# Designing an antibody Fv against a DHHA1 domain-containing protein

The target is a DHHA1 domain-containing protein from a Flavobacteriales bacterium, possibly one domain of it: MNYGLSVKGVRLAAFFMERPDRVKISMRSKGLLPVDRFLSAHFDGGGHANAAGGQSTAPLPEVVARFMELLPSFIAAHPE

The starting Fv, with heavy (HC) and light (LC) chains each numbered sequentially: VH: EVQLVESGGGLVQPGGSLRLSCAASGFDLGLYLIHWVRQAPGKGLEWVASIFAVFGFTSYADSVKGRFTISADTSKNTAYLQMNSLRAEDTAVYYCARTEKLAIYYWGQGTLVTVSS VL: DIQMTQSPSSLSASVGDRVTITCRASQSNSNLLAWYQQKPGKAPKLLIYSASTLKSGVPSRFSGSRSGTDFTLTISSLQPEDFATYYCQQQNINTYTFGQGTKVEIK

A model of the two together, with the target as the first chain:
């Protein structure tokens, strides 16, 4: 199952892809929003500042809920 | 201190419309998941709708889809529930609430909506 | 959507009794289940989140547990202030479902 999120007013998108053994996360951003640091800190991830991947073995509902809880404070810590 | 204050409840005829407001203080409403949860007299809790303004995210219970619209005005730090095509079964106390720690954590005092001829 | 079946719908108990309330989810999904206490004329209060994590300031006589699709709230020794209605609430993606409630009354 795939699930997508974008952030209003910020050039950021996230996609969640359910796999048999884990949920994979893909994030893209523009500007000075280092999504690789977000994913490495919280979702076993990495990549480039504006294009990064992550993952979790939690069920998709928990992954999405946790992502949505954590992201706003990360955005606030990296104002443009 | 986190506070949520609902307003706009009242008596309305079936088929009518009403807009509820949820004024938030102590936090930036747009950065948190906000819910409307209702409780009919003598009945249990029923989730109605949610908004996460920073994500442009909204979600609705099947019982209200197409009739109710949740929205937010972040400049006023206020969420709204526009209720159209109201029915007797929509009679309830409507609570505004905020998620924290992946749970519906903070609750307002509620506002009563009565749908009656 | 996940449906939550809460039982019992009501119970009578004495101060000091052990009280157990159960919510069964229609399908196994996640640990995103919360328990709430509500007294007449007041908004609900969160007791437990993530199935078993006690909210700060909630007395330790409250506990939550999970076995498969069965979630349980236990009050180890009922106190006078615990007479209230209790609700479970499950979160899925984009949807939130409350159990029907359990009214705990004084015997």
């Amino acid at each position: 199952m795939n699930y997508g999120l974008s952030v209003k007013g910020v050039r950021l998108a996230a996609f969640f892809m359910e796999r048999p053994d884990r949920v994979k996360i893909s994030m893209r951003s523009k500007g000075l929003l280092p999504v690789d640091r977000f994913l490495s800190a919280h979702f076993d991830g990495g990549g480039h500042a504006n294009a990064a991947g992550g993952q979790s073995t939690a069920p998709l509902p928990e992954v999405v809920a946790r992502f949505m809880e954590l992201l706003p404070s990360f955005i606030a810590a990296h104002p443009e | 201190e986190v506070q949520l204050v609902e307003s706009g409840g009242g008596l309305v005829q079936p088929g009518g419309s009403l807009r509820l407001s949820c004024a938030a203080s102590g936090f930036d409403l747009g950065l948190y998941l906000i819910h409307w949860v209702r409780q009919a007299p003598g009945k249990g809790l029923e989730w109605v709708a949610s908004i996460f303004a920073v994500f442009g995210f909204t979600s609705y219970a099947d019982s209200v889809k197409g009739r109710f619209t949740i929205s937010a005005d972040t400049s006023k730090n206020t969420a709204y529930l526009q209720m159209n095509s109201l029915r007797a079964e929509d009679t309830a106390v409507y609570y505004c609430a905020r998620t924290e720690k992946l749970a519906i954590y903070y609750w307002g005092q509620g506002t009563l909506v009565t749908v009656s001829s | 959507d996940i449906q939550m079946t809460q039982s019992p719908s009501s119970l009578s108990a004495s101060v000091g009794d052990r009280v157990t309330i159960t919510c069964r989810a229609s399908q196994s999904n996640s640990n995103l289940l919360a328990w709430y206490q509500q007294k007449p004329g007041k908004a609900p209060k969160l007791l437990i989140y993530s199935a078993s994590t006690l909210k700060s300031g909630v007395p330790s006589r409250f506990s939550g547990s999970r076995s498969g699709t069965d979630f349980t709230l236990t009050i180890s020794s009922l106190q006078p202030e615990d007479f209230a209605t209790y609700y479970c609430q499950q979160q899925n993606i984009n949807t939130y479902t409350f159990g029907q409630g359990t009214k705990v009354e004084i015997k």

All structures and binding effects here are model predictions, and experiments might show something different.

## Trial 1: LC p.Ser30Lys + p.Leu32Tyr + p.Asn94Phe

In the starting design, our first parent, LC Ser30 and Leu32 in CDR-L1 rest against target Glu62, and Asn94 in CDR-L3 hydrogen-bonds to target Tyr3. The triple mutant ranks far worse and is dropped. The model cannot place it confidently. Crowding around Glu62 or loss of the hydrogen bond could be responsible, but the mutations cannot be separated.

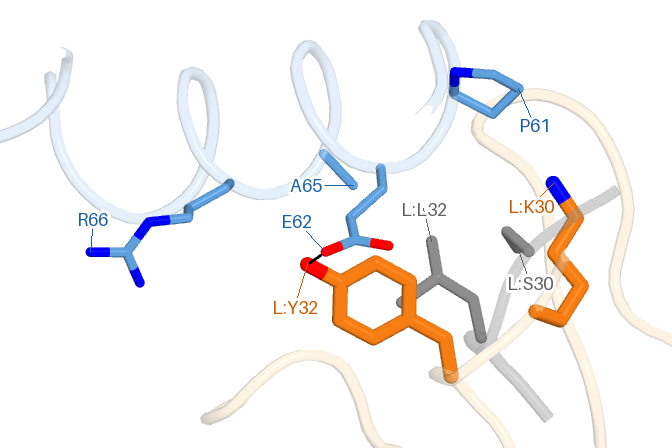
LC p.Leu32Tyr and p.Ser30Lys near target Pro61, Glu62, Ala65 and Arg66, with old side chains gray, new ones orange and target residues blue. Each close-up shows one of several predicted models, with close polar atoms joined by dashes; the text goes by what most predictions agree on, which may be fewer bonds.

## Trial 2: HC p.Glu100Lys

HC Glu100, in CDR-H3, makes no steady contact with the target. Reversing its charge is predicted to be very harmful, so the parent stays. No reliable pose emerges. Contacts offer no explanation, though the glutamate may help organize its own loop.

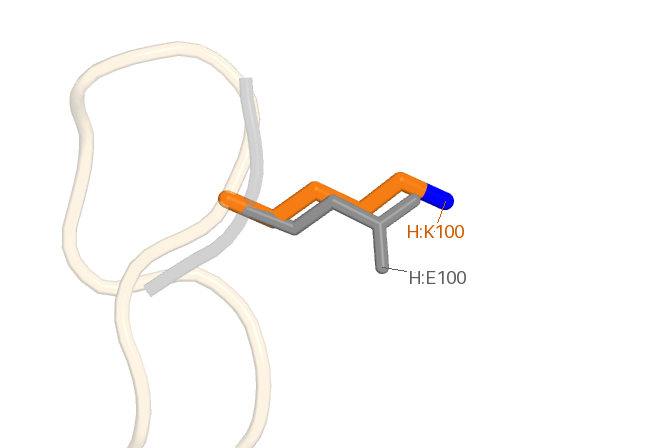
HC p.Glu100Lys, with no target residue close enough to draw.

## Trial 3: HC p.Val54Phe

HC Val54, in CDR-H2, forms a backbone-to-backbone hydrogen bond with target Lys8. With phenylalanine here, predicted binding is much weaker, and the parent is retained. The docking becomes uncertain, suggesting that the larger ring is hard to accommodate among this parent's side chains.

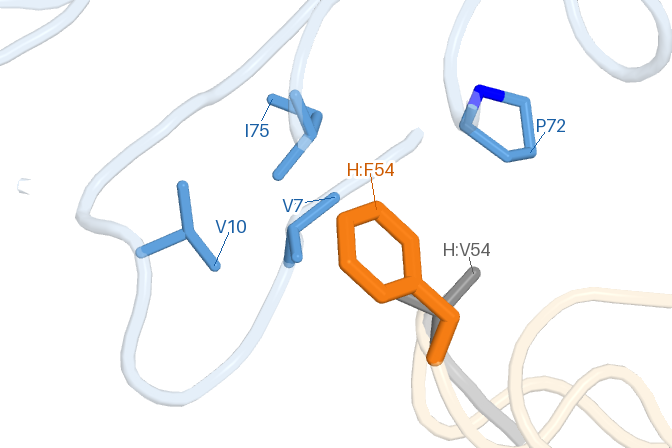
HC p.Val54Phe with target Val7, Val10, Pro72 and Ile75.

## Trial 4: HC p.Phe55Asn

Next door, HC Phe55 lies against target Leu5, Val7, Met68, Leu71 and Pro72. Asparagine is expected to hurt badly and is not kept. The variant has no dependable pose. A small polar amide probably cannot replace a ring that covers so much hydrophobic surface.

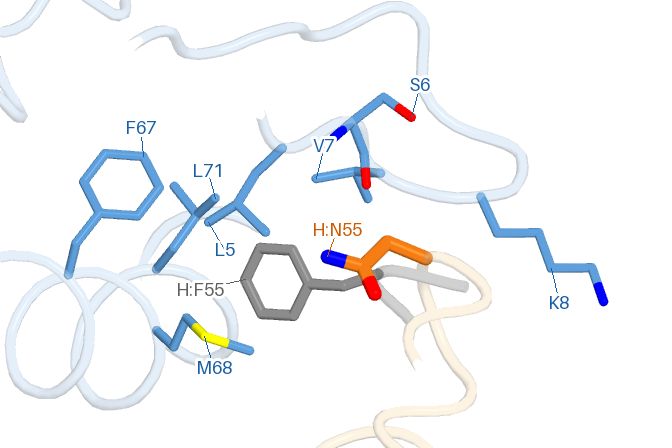
HC p.Phe55Asn, laid onto the parent's pose, with target Leu5, Ser6, Val7, Lys8, Phe67, Met68 and Leu71.

## Trial 5: HC p.Leu33Ala

HC Leu33, in CDR-H1, has no consistent contact with the target. The alanine variant ranks better and becomes the parent. Alanine makes no steady contact either, so the gain is presumably indirect: a smaller side chain may give neighbouring loops room to settle.

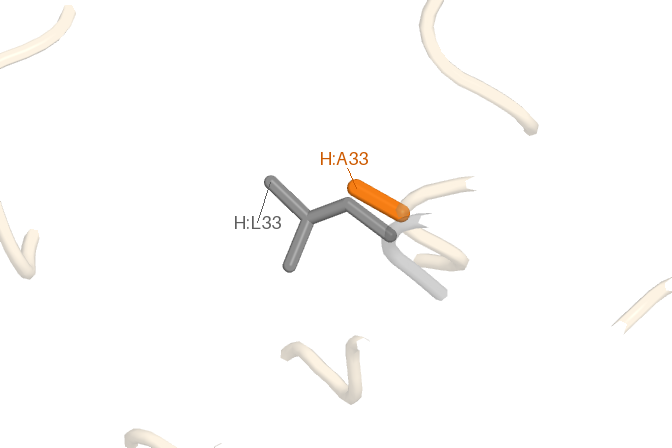
HC p.Leu33Ala, with no target residue within drawing range.

## Trial 6: HC p.Glu100Lys

The charge reversal now goes into the Ala33 parent, where HC Glu100 just grazes target Glu69. It is predicted to be highly damaging and is discarded. Lys100 also only grazes Glu69, so the opposite charges yield no evident salt bridge. Two poor results suggest a role for Glu100 within the antibody, which target contacts do not reveal.

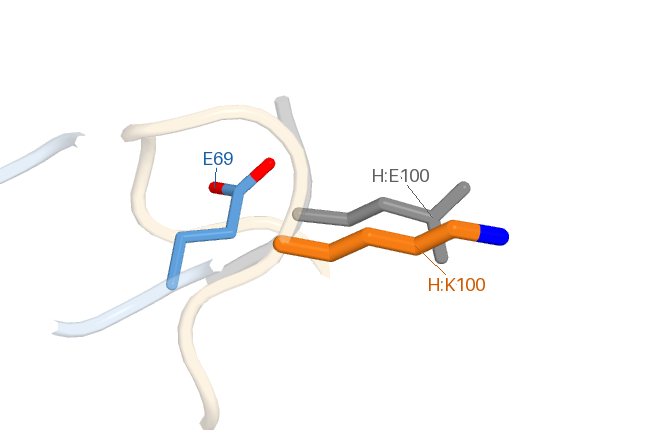
HC p.Glu100Lys beside target Glu69.

## Trial 7: HC p.Lys101Phe

HC Lys101, in CDR-H3, hydrogen-bonds through its backbone to target Glu69. The swap is predicted to be harmless but brings no gain, leaving the parent unchanged. Phe101 keeps the same bond. A main-chain interaction can survive very different side chains, which likely explains the tolerance.

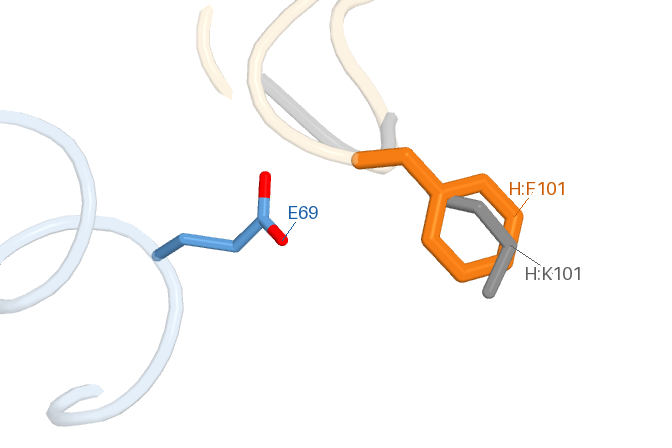
HC p.Lys101Phe beside target Glu69.

## Trial 8: LC p.Asn92Tyr

LC Asn92, in CDR-L3, only brushes target Pro61. Tyrosine ranks worse, and we keep the parent. The ring does pack against Pro61, but neighbouring LC Ile93 loses target Leu60. The new contact may come at the cost of displacing a more useful one.

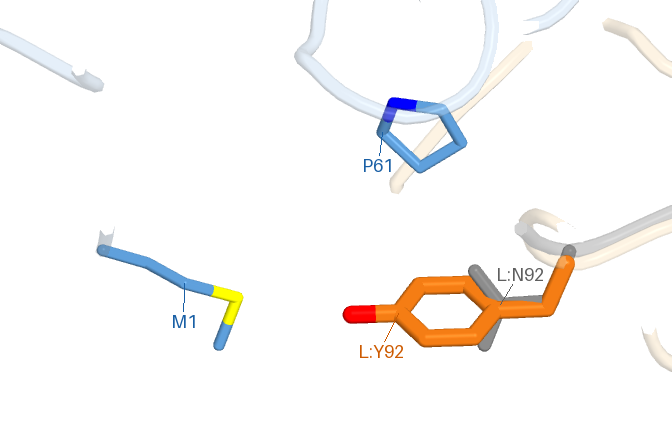
LC p.Asn92Tyr near target Met1 and Pro61.

## Trial 9: HC p.Leu31Arg + LC p.Asn31Ile + LC p.Leu32Phe

HC Leu31, in CDR-H1, sits against target Pro72. LC Asn31 lightly touches target Glu62, and LC Leu32 packs against it. Predicted binding is far weaker for the combination, which is set aside.

The Fv adopts a different pose. HC Arg31 still meets Pro72 and hydrogen-bonds to target Ser73. LC Ile31 contacts target Met1, Leu60 and Pro61, while LC Phe32 contacts target Tyr3, Pro61 and Val64. CDR-L1 has apparently left Glu62 for a more hydrophobic surface, and the added contacts do not seem to compensate for the shift. No single mutation can be blamed.

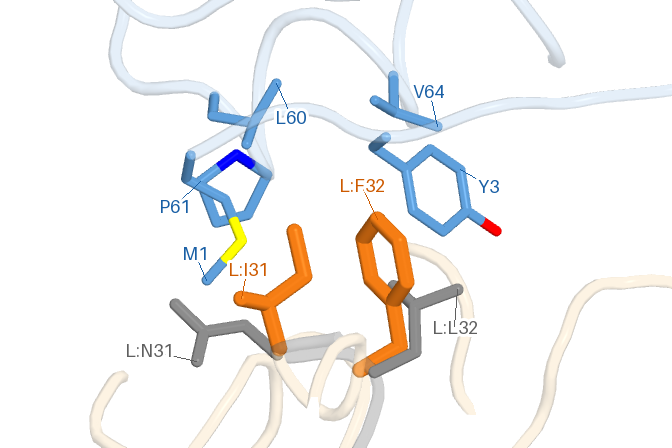
LC p.Leu32Phe and p.Asn31Ile, with the parent laid onto the new pose, near target Met1, Tyr3, Leu60, Pro61 and Val64.

## Trial 10: HC p.Val54Phe + p.Phe57Leu + p.Thr58Ile

All three positions lie in CDR-H2. HC Val54 has its backbone bond to target Lys8, Phe57 by now only skims target Tyr3, and Thr58 has no steady partner. This variant ranks far better and takes over as the parent.

Phe54 trades the Lys8 bond for packing against target Val7, Pro72 and Ile75. Leu57 settles onto target Leu5 and Met68, while Ile58 makes no lasting contact. HC Leu31 and Phe52 both let go of Pro72. The loop seems to cover the hydrophobic patch more effectively. Yet p.Val54Phe alone fared very poorly in trial 3, so the ring's value apparently depends on Ala33, Leu57, Ile58 or some combination of them.

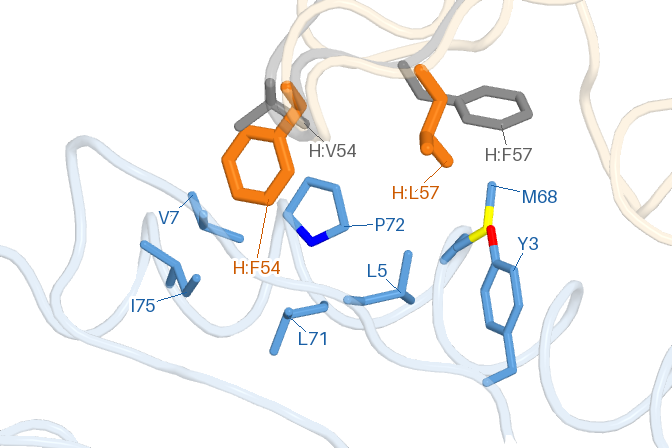
HC p.Val54Phe and p.Phe57Leu with target Tyr3, Leu5, Val7, Met68, Leu71, Pro72 and Ile75.

## Trial 11: HC p.Phe54Asn + LC p.Asn29Met + LC p.Ile93Leu

HC Phe54 covers target Val7, Pro72 and Ile75. LC Asn29, in CDR-L1, grazes target Pro59, and LC Ile93 packs against target Tyr3, Leu60, Pro61 and Val64. Together the mutations are expected to hurt greatly, and none is kept.

LC Leu93 preserves the isoleucine's contacts, and Met29 finds no steady partner. HC Asn54 gives up the hydrophobic packing and returns to the Lys8 backbone bond, while HC Leu31 regains Pro72 and HC Lys101 regains its backbone bond to target Glu69. Losing the ring is a plausible cause, though it is not isolated here.

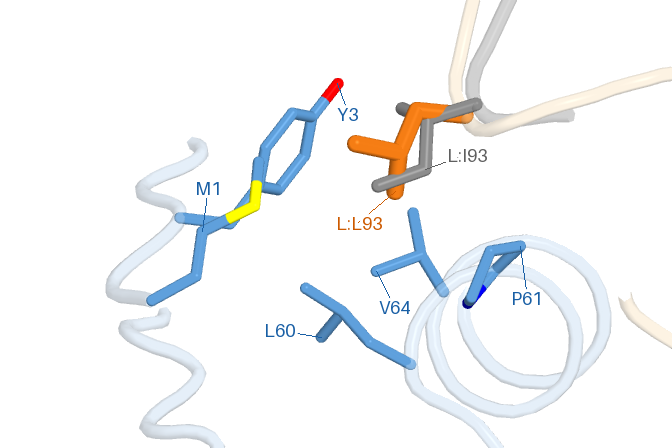
LC p.Ile93Leu with target Met1, Tyr3, Leu60, Pro61 and Val64.

## Trial 12: LC p.Leu32His

LC Leu32 nestles against target Pro61 and Glu62. Histidine ranks far worse, so leucine stays. The imidazole only brushes Pro61, Glu62 and Ala65 of the target; LC Ser30 also loses Glu62, and LC Ile93 loses target Val64. A flat, polar ring probably fits less snugly than the branched aliphatic chain, loosening both light-chain loops.

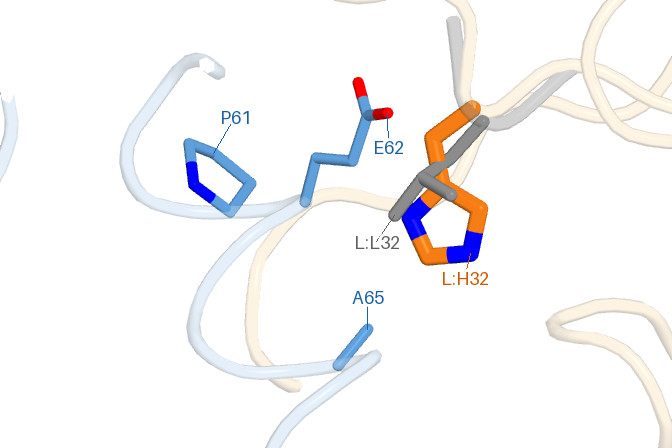
LC p.Leu32His near target Pro61, Glu62 and Ala65.

## Trial 13: HC p.Phe54Gln

This time HC Phe54, lying on target Val7, Pro72 and Ile75, is mutated alone. Predicted binding is weaker, and the parent holds. Gln54 reaches Val7 and Pro72 and restores the backbone bond to target Lys8, but misses Ile75. LC Asn94 also loses its hydrogen bond to target Tyr3. In this background, the ring's fuller hydrophobic coverage appears to be worth more than the backbone bond.

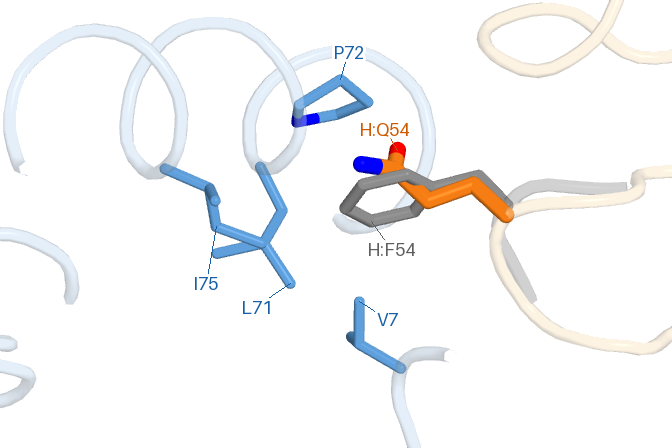
HC p.Phe54Gln with target Val7, Leu71, Pro72 and Ile75.

## Trial 14: HC p.Leu57Val + HC p.Leu102Asn + LC p.Asn94Met

HC Leu57 contacts target Leu5 and Met68. HC Leu102, in CDR-H3, packs against target Ala65 and Glu69 and bonds to the latter through its backbone. LC Asn94 hydrogen-bonds to target Tyr3. The set is predicted to be tolerated, ranking about level with the parent, which remains in place.

Val57 only skims Tyr3, Leu5 and Met68. Asn102 keeps Ala65 and a hydrogen bond to Glu69, and Met94 exchanges the Tyr3 bond for packing on Met68. Gains and losses may cancel, with the light chain taking up some coverage of Met68.

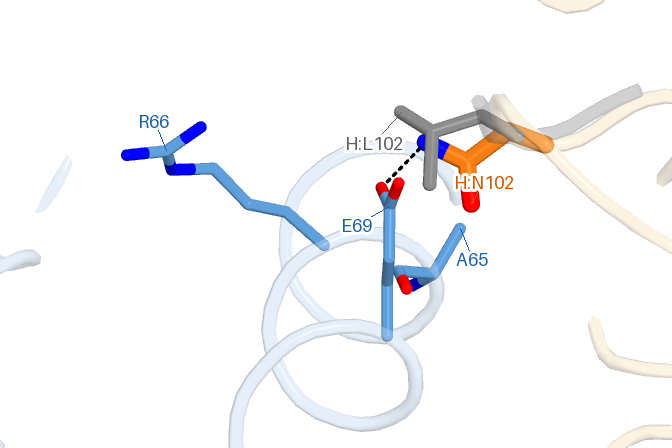
HC p.Leu102Asn near target Ala65, Arg66 and Glu69.

## Trial 15: HC p.Ala33Glu + p.Leu57Lys + p.Thr99Asn

Neither HC Ala33 nor Thr99, in CDR-H3, steadily contacts the target, whereas Leu57 lies on target Leu5 and Met68. The combination is predicted to be severely damaging and is dropped. No confident pose is found. Lysine would bring a charge to a hydrophobic surface, and glutamate adds bulk and charge where trimming had helped, but the individual effects are unknown.

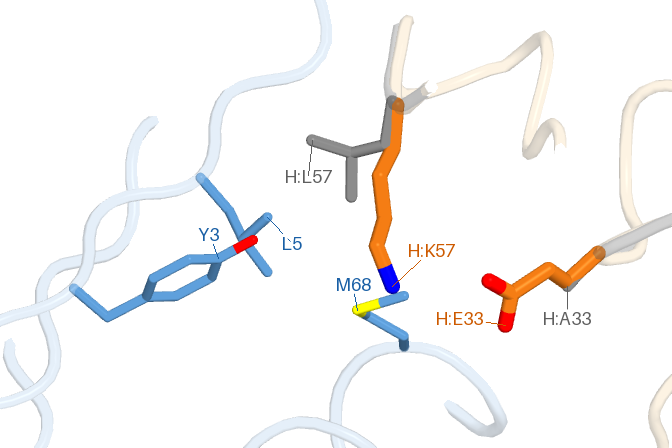
HC p.Leu57Lys and p.Ala33Glu, laid onto the parent's pose, near target Tyr3, Leu5 and Met68.

## The final design

The best design comes from trial 10 and carries HC p.Leu33Ala + p.Val54Phe + p.Phe57Leu + p.Thr58Ile, with the light chain unchanged. It ranks far better than the start, and its interface is confidently predicted.

Its sequence is: VH: EVQLVESGGGLVQPGGSLRLSCAASGFDLGLYAIHWVRQAPGKGLEWVASIFAFFGLISYADSVKGRFTISADTSKNTAYLQMNSLRAEDTAVYYCARTEKLAIYYWGQGTLVTVSS VL: DIQMTQSPSSLSASVGDRVTITCRASQSNSNLLAWYQQKPGKAPKLLIYSASTLKSGVPSRFSGSRSGTDFTLTISSLQPEDFATYYCQQQNINTYTFGQGTKVEIK

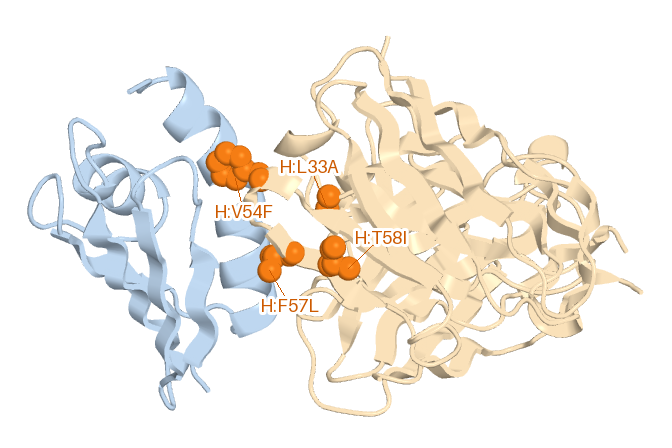
The whole final complex, with the target pale blue, the Fv pale orange and side chains that differ from the start as orange spheres.

## What this target wants

The predictions favor hydrophobic CDR-H2 side chains over the patch formed by target Leu5, Val7, Met68, Leu71, Pro72 and Ile75. HC Phe55 is central, flanked by Phe52 and Leu57. Phe54 extends the coverage to Ile75, but is favored only in the background containing Ala33, Leu57 and Ile58.

At the other end of the same target helix, the models prefer aliphatic packing: LC Leu32 against target Pro61 and Glu62, and LC Ile93 against target Tyr3, Leu60, Pro61 and Val64. LC Ser30 and Asn31 also engage Glu62. Between these regions, CDR-H3 hydrogen-bonds to target Glu69. There appears to be more side-chain freedom at HC 101 and, within the combination tested, at HC 102 and LC 94.

The predictions argue against polar replacements at HC 54 and 55, rings at LC 32, tyrosine at LC 92 and lysine in place of HC Glu100. They favor a small residue at HC 33, which, like Glu100, matters despite having little or no contact with the target.